# Recognition of a DUF4160 domain by a nanobody

The starting design is a 116-residue nanobody that sits across several strands and loops of a DUF4160 domain-containing protein from Neisseriaceae.

Target sequence: MPTISHFYGILIQMFFNDHAPAHFHVKYGEFKAVVDIQTLEVSQGKLPRRALALVREWAQTHRAELLEDWELCRQMQHPKPIQPLE

Starting nanobody: EVQLVESGGGLVQAGGSLRLSCAASGSLAGIEQAGWYRQAPGKQRVVVASINKDGSTSYSNSVKGRFTISRDNAKNTVYLQMNSLKPEDTAVYYCWLDDDDYDSYWGQGTQVTVSS

A model of the two together, with the target as the first chain:
Amino acid sequence: MPTISHFYGILIQMFFNDHAPAHFHVKYGEFKAVVDIQTLEVSQGKLPRRALALVREWAQTHRAELLEDWELCRQMQHPKPIQPLE
Amino acid sequence: EVQLVESGGGLVQAGGSLRLSCAASGSLAGIEQAGWYRQAPGKQRVVVASINKDGSTSYSNSVKGRFTISRDNAKNTVYLQMNSLKPEDTAVYYCWLDDDDYDSYWGQGTQVTVSS
């Protein structure tokens, strides 16, 4: 599972050819979550409130890149790294 | 610590078959996704097959209909059955494995060589 970004101990990850709707996976310590790319809502799992806020802040500015990486992964191609949250 | 070991590579004539295995040693928290990628000499790595926890599979267009990925969760082992092999399939094949905690593991690779 490629890691497409990493910031503040948060790993942003994407599976190859995963099921719709378009989403990404988040790992933060022992927490894991699935986040919808379009809505930025958690569909599975949980994150601490601060970690989720950072993920949403980052994803709002990178939604187009996330959708591009989703399509690459759906086609069995390696996704591109996305600039981490500053 | 988890280590992945690929086996089953070798030299085979075009049209032949090989079965690759990828076995995990150590404590593994299940398999969320696993797969195989390959790297031919002088080329970038490409993903060839994946299998999800629910058993669903995906293949690159270059191997569809010829390769079959499968998994044995009791043995923490992933297999790649490669049929109708072509010289273009010559590469080092690497397995990867994502566990239920989203930790990723990669093998050291096994060489597959397909002669015309």

Residues are numbered sequentially along each chain, not by an antibody scheme. All structures and effects described here come from modelling, and none has been checked by experiment.

The nanobody's CDR1 lies against target F15 and F16, while CDR2 reaches target N17, H19 and M76. Framework V47 and CDR3's W96 also meet target F16. The rest of CDR3 extends past target M1 to the strands bearing Q13, H25, K27 and K32.

Each step is compared with the parent sequence, the best design so far. Mutations always refer to the nanobody.

## Step 1: Q33I

Q33, in CDR1, rests against target F15 and hydrogen-bonds to the backbone of F16. Isoleucine has a negative predicted effect, and the variant has no reliable binding pose. Its hydrocarbon side chain cannot make that hydrogen bond, which may help position the loop.

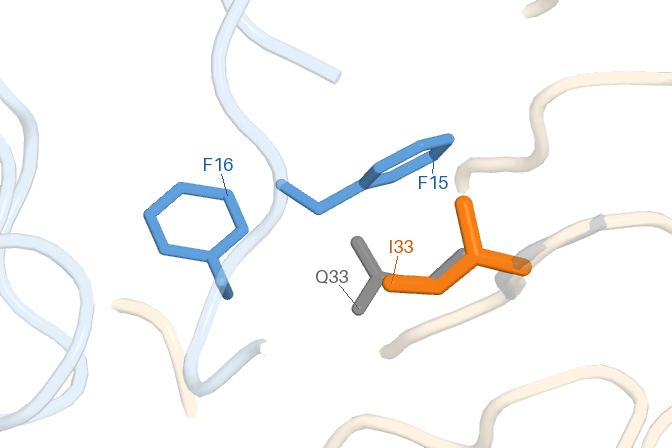
Q33I overlaid on the parent's pose near target F15 and F16, with the old side chain gray, the new one orange and target residues blue. These views use one predicted model apiece and draw its polar contacts as dashes; only those that persist from model to model count as bonds in the text.

## Step 2: D100E+Y102I

In CDR3, the backbone of D100 bonds to target K32. Y102 contacts target M1, F15, H25, K27 and K32 and forms hydrogen bonds with Q13 and H25. The predicted effect is negative, with no dependable pose. Losing the broad aromatic ring is a plausible cause, although D100E may contribute.

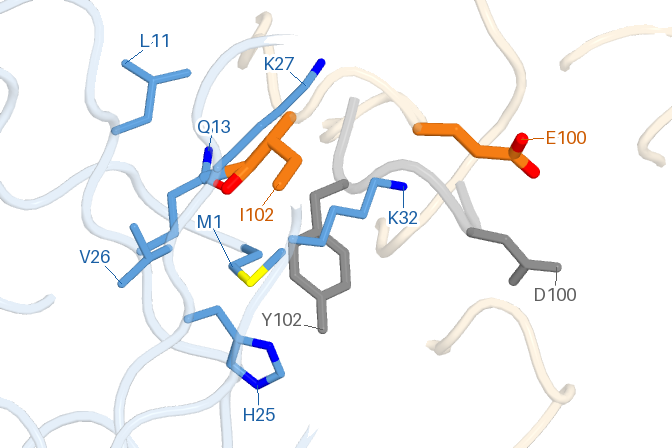
D100E+Y102I with target M1, Q13, H25, K27 and K32.

## Step 3: E32A+T57V

E32 in CDR1 leans on target F15, and T57 in CDR2 grazes target N17. The predicted effect is neutral. Both replacements keep those contacts, suggesting that neither original polar group is essential. Elsewhere, D101 gains a salt bridge to target K32, while Y102 loses its contact with F15 and its bond to Q13.

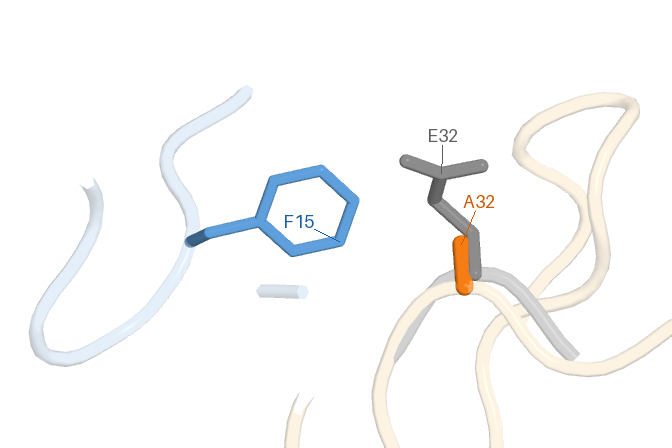
E32A beside target F15.

## Step 4: Q33M+D98I

Q33 touches target F15 and bonds to the F16 backbone; D98, in CDR3, touches target M1 and F15 and bonds to the M1 backbone. Here the predicted effect is strongly negative, and the model cannot place the nanobody with confidence. Both side-chain hydrogen bonds become impossible, though their shares of the loss cannot be separated.

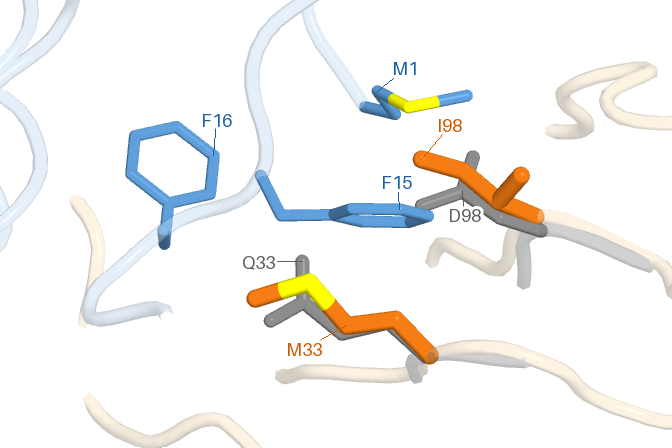
Q33M+D98I overlaid on the parent's pose near target M1, F15 and F16.

## Step 5: Q33V+D98M

The same two residues, bonded to the target backbone at F16 and M1, become valine and methionine. The predicted effect is again strongly negative, and the pose is uncertain. Replacement of Q33 is common to this step and steps 1 and 4, pointing to a need for its amide.

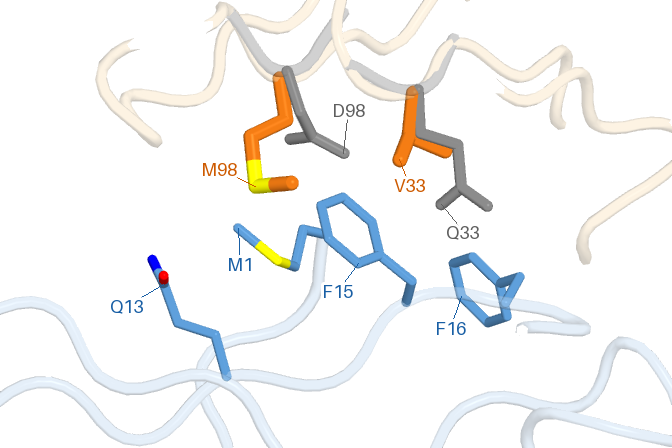
Q33V+D98M overlaid on the parent's pose near target M1, F15 and F16.

## Step 6: N52L+Y102W

N52 in CDR2 only brushes target F16 and N17, whereas Y102 spans target M1, F15, H25, K27 and K32 and bonds to Q13 and H25. This pair has a positive predicted effect and becomes the parent sequence.

L52 now lies against target H19. W102 gives up both hydrogen bonds and the F15 contact but reaches target V26, A33 and V34. Broader nonpolar coverage probably outweighs the lost bonds, though neither mutation is tested alone.

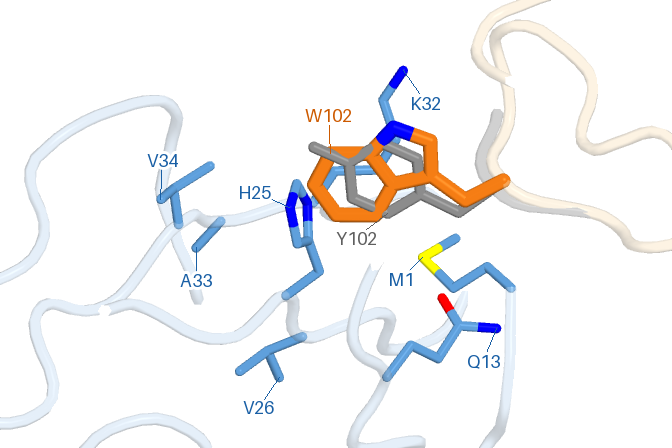
Y102W among target M1, Q13, H25, V26, K32, A33 and V34.

## Step 7: D98N+D103E

D98 contacts target M1 and F15 and bonds to the M1 backbone, while D103 in CDR3 forms a salt bridge with target K27. The predicted effect is negligible. N98 retains only the packing against M1, and E103 preserves the salt bridge. The hydrogen bond at position 98 appears dispensable.

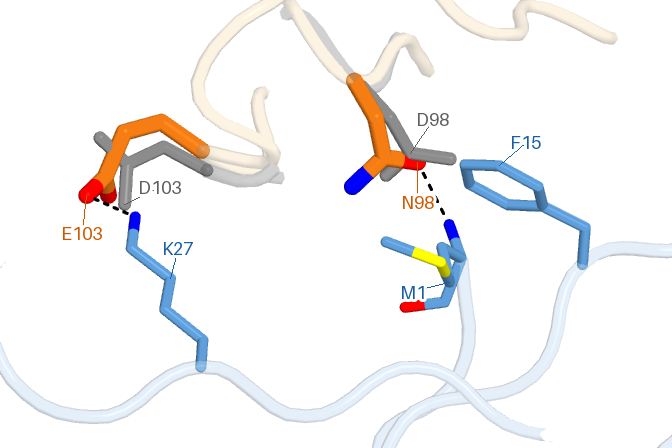
D98N+D103E with target M1, F15 and K27.

## Step 8: L52Q+D98V

L52 rests on target H19; D98 touches target F15 and bonds to M1. Together the mutations are neutral in predicted effect. Q52 trades H19 for a hydrogen bond to the target N17 backbone, V98 touches only M1, and W102 picks up F15. Gains and losses may cancel.

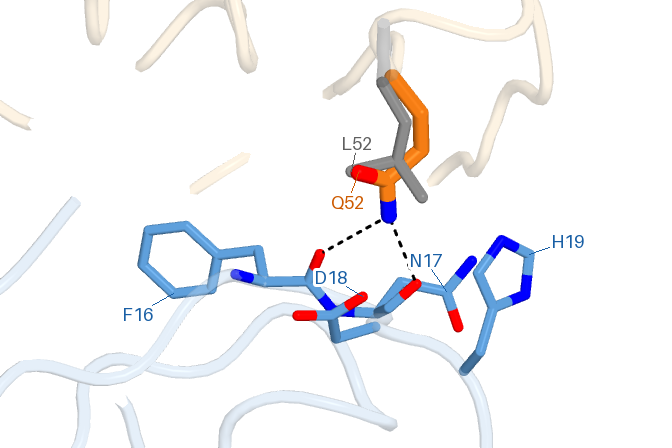
L52Q beside target F16, N17, D18 and H19.

## Step 9: D101Q+S104N

In CDR3, the backbone of D101 bonds to target K27, and S104 bonds to the target M1 backbone. No appreciable effect is predicted. Q101 keeps its bond, as a main-chain interaction allows, while N104 merely skims M1. The serine's bond seems to add little.

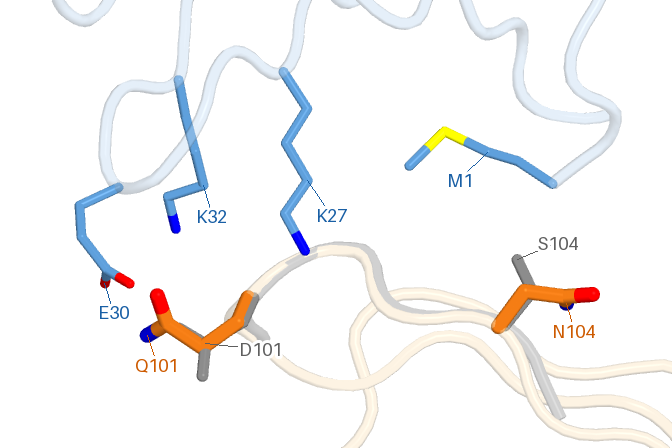
D101Q+S104N near target M1, K27, E30 and K32.

## Step 10: S50M+D101Y

S50 in CDR2 makes glancing contact with target F16 and M76, and D101 holds target K27 through its backbone. The predicted effect is negative. M50 fits more closely against F16 and M76 and Y101 keeps the backbone bond, but W102 loses contact with K27. The bulky tyrosine may disturb its neighbour, although methionine could also be responsible.

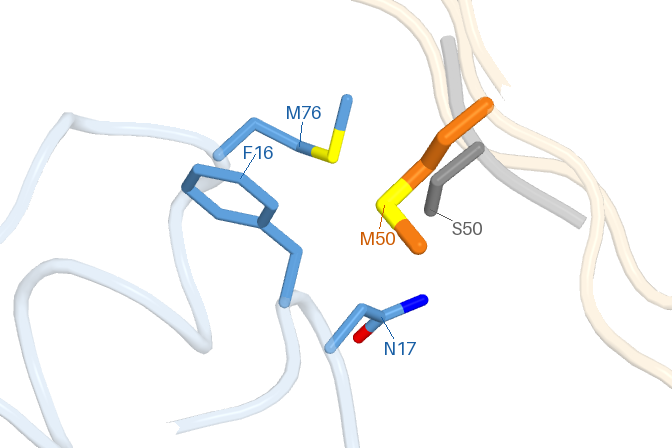
S50M near target F16, N17 and M76.

## Step 11: S50L

S50, at the fringe of target F16 and M76, now changes alone. Leucine proves neutral in predicted effect. It contacts both residues, and W102 gains target F15, but L52 loses target H19 and S58 no longer packs against N17 or M76. Filling this space apparently costs the neighbours as much as it gains.

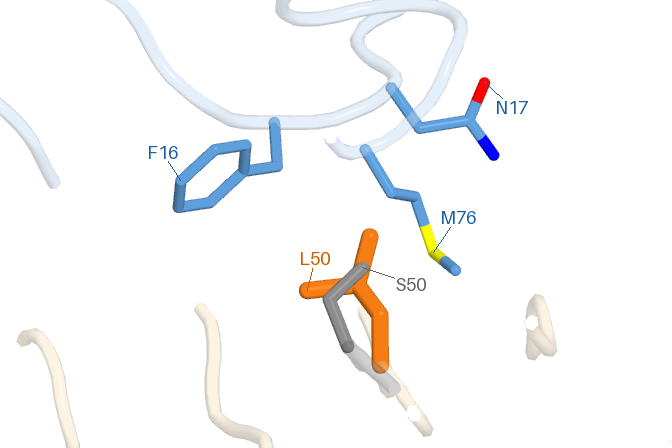
S50L near target F16, N17 and M76.

## Step 12: S58G

S58 in CDR2 hydrogen-bonds to target N17 and lies against N17 and M76. The predicted effect is strongly positive, and G58 enters the parent sequence.

Glycine itself makes only faint contact with those residues, but the backbone of neighbouring T57 now bonds to target N17. Removing the side chain probably gives the main chain the room or flexibility to approach the target loop. A side chain that makes contacts can still obstruct a better arrangement.

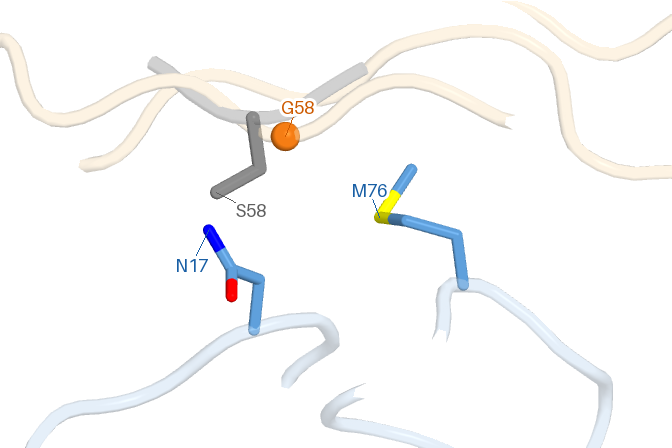
S58G beside target N17 and M76.

## Step 13: W102H

W102 covers target M1, H25, K27, K32, A33 and V34. With histidine, the predicted effect is strongly negative. Only the contacts with M1, H25 and K32 survive, suggesting that a small, polar ring cannot cover enough of these strands.

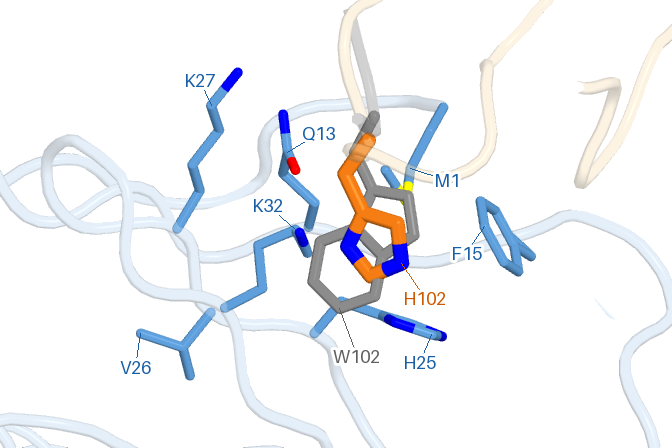
W102H among target M1, F15, H25, K27 and K32.

## Step 14: Y59F+S104W

Y59 in CDR2 lightly touches target M76, as S104 does target M1 in this parent's model. The predicted effect is neutral. F59 remains peripheral, while W104 settles against target M1 and P2. Extra contact at this possibly mobile chain end seems to bring little.

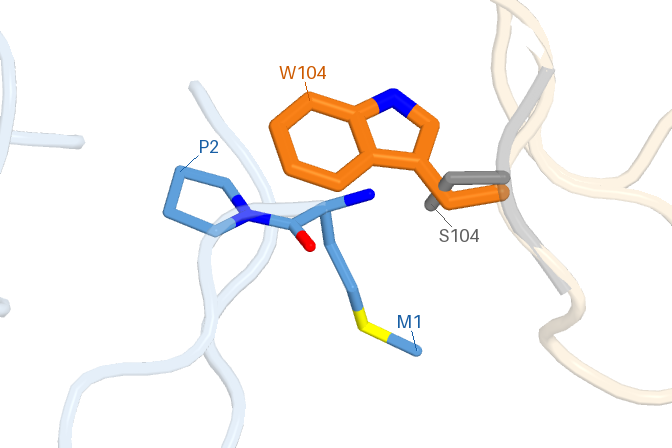
S104W beside target M1 and P2.

## Step 15: Y59L+W102F

Y59 grazes target M76, and W102 stretches from target M1 across H25 and K27 to K32, A33 and V34. A negative effect is predicted. L59 stays marginal. F102 gains target F15 but loses K27, A33 and V34, and D100 loses its backbone bond to K32. The smaller ring is the likelier cause, consistent with step 13.

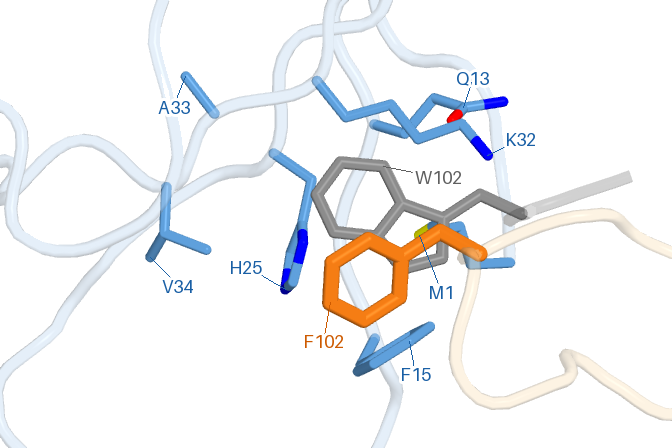
W102F among target M1, F15, H25, K32, A33 and V34.

## Step 16: A34L+D98V

A34 in CDR1 has no persistent target contact, while D98 touches target M1 and F15 and bonds to the M1 backbone. The predicted effect is positive, and both mutations join the parent sequence.

V98 keeps both packing contacts without the hydrogen bond, and W102 regains target F15. Valine plausibly suits this nonpolar patch better than a charged group, yet it brought no net gain alongside L52Q. L34 has no steady target contact either, so any contribution from it is presumably indirect.

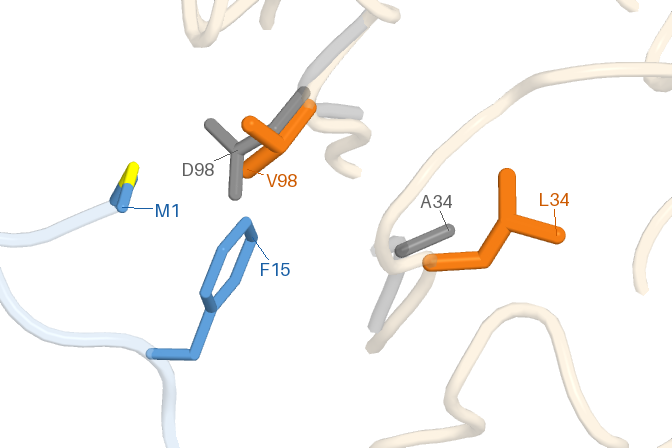
A34L+D98V with target M1 and F15.

## Step 17: S104D

In the current parent sequence, S104 bonds to the target M1 backbone. Aspartate's predicted effect is negligible. It keeps the bond and adds packing against M1, further suggesting a permissive position.

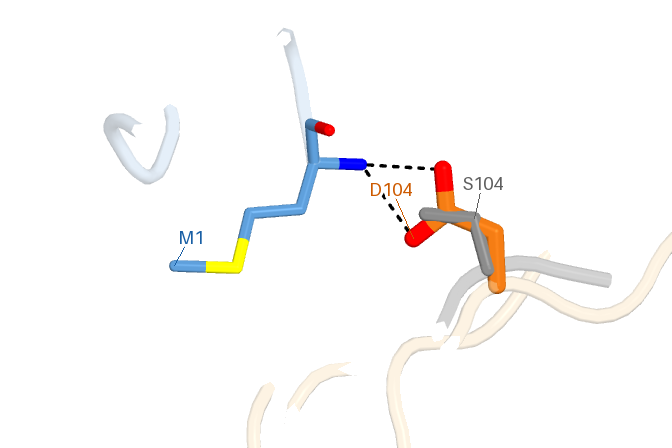
S104D beside target M1.

## Step 18: Y59M+D103E

Y59 skirts target M76, and D103 pairs with target K27. The predicted effect is neutral. M59 is equally peripheral and E103 retains the salt bridge, so either acid seems able to reach the flexible lysine.

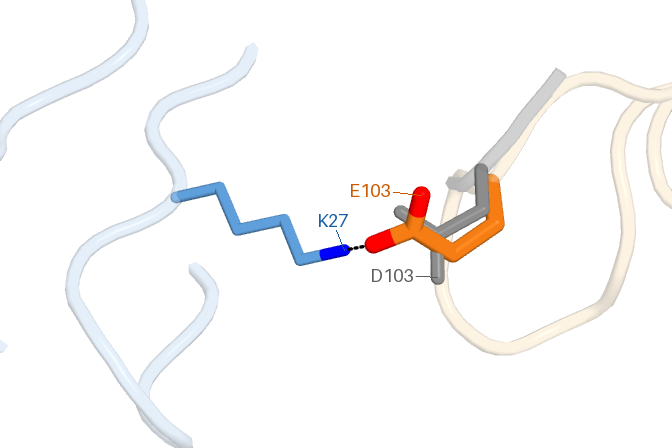
D103E beside target K27.

## What the target favors

The best design, from step 16, carries A34L+N52L+S58G+D98V+Y102W. Its modelled interface is confident, and its predicted gain over the start is large.

Final nanobody: EVQLVESGGGLVQAGGSLRLSCAASGSLAGIEQLGWYRQAPGKQRVVVASILKDGSTGYSNSVKGRFTISRDNAKNTVYLQMNSLKPEDTAVYYCWLVDDDWDSYWGQGTQVTVSS

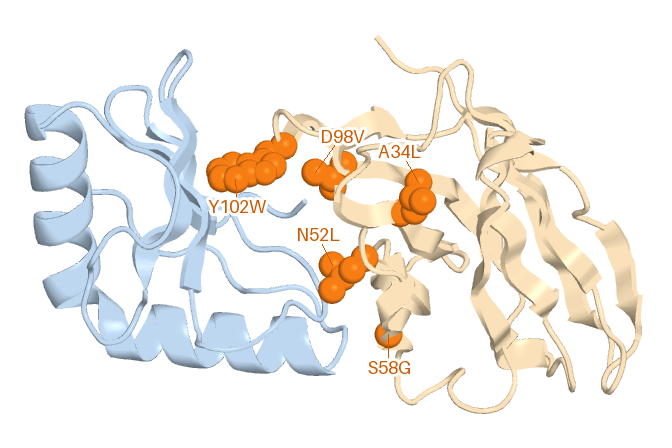
The final complex, with the target pale blue, the nanobody pale orange and the changed side chains as orange spheres.

The predictions favor a large aromatic at nanobody position 102, best supplied here by tryptophan, spanning target M1, F15, H25, K27 and K32 through V34. They favor Q33 bonding to the target F16 backbone, with Y37, V47 and W96 around that phenylalanine, and glycine at 58, where the adjacent main chain meets target N17.

L52 against target H19, V98 against target M1 and F15, and L34 are favored only as members of pairs. D54 bonds to target H19, the backbone at 100 and 101 engages target K32 and K27, and either acid at 103 pairs with K27. Nanobody positions 32, 57, 59 and 104 appear tolerant.

The predictions argue against hydrophobic replacements for Q33, smaller side chains at 102, and S50M combined with D101Y. Added bulk at 50 or 104 makes more contact without any predicted benefit.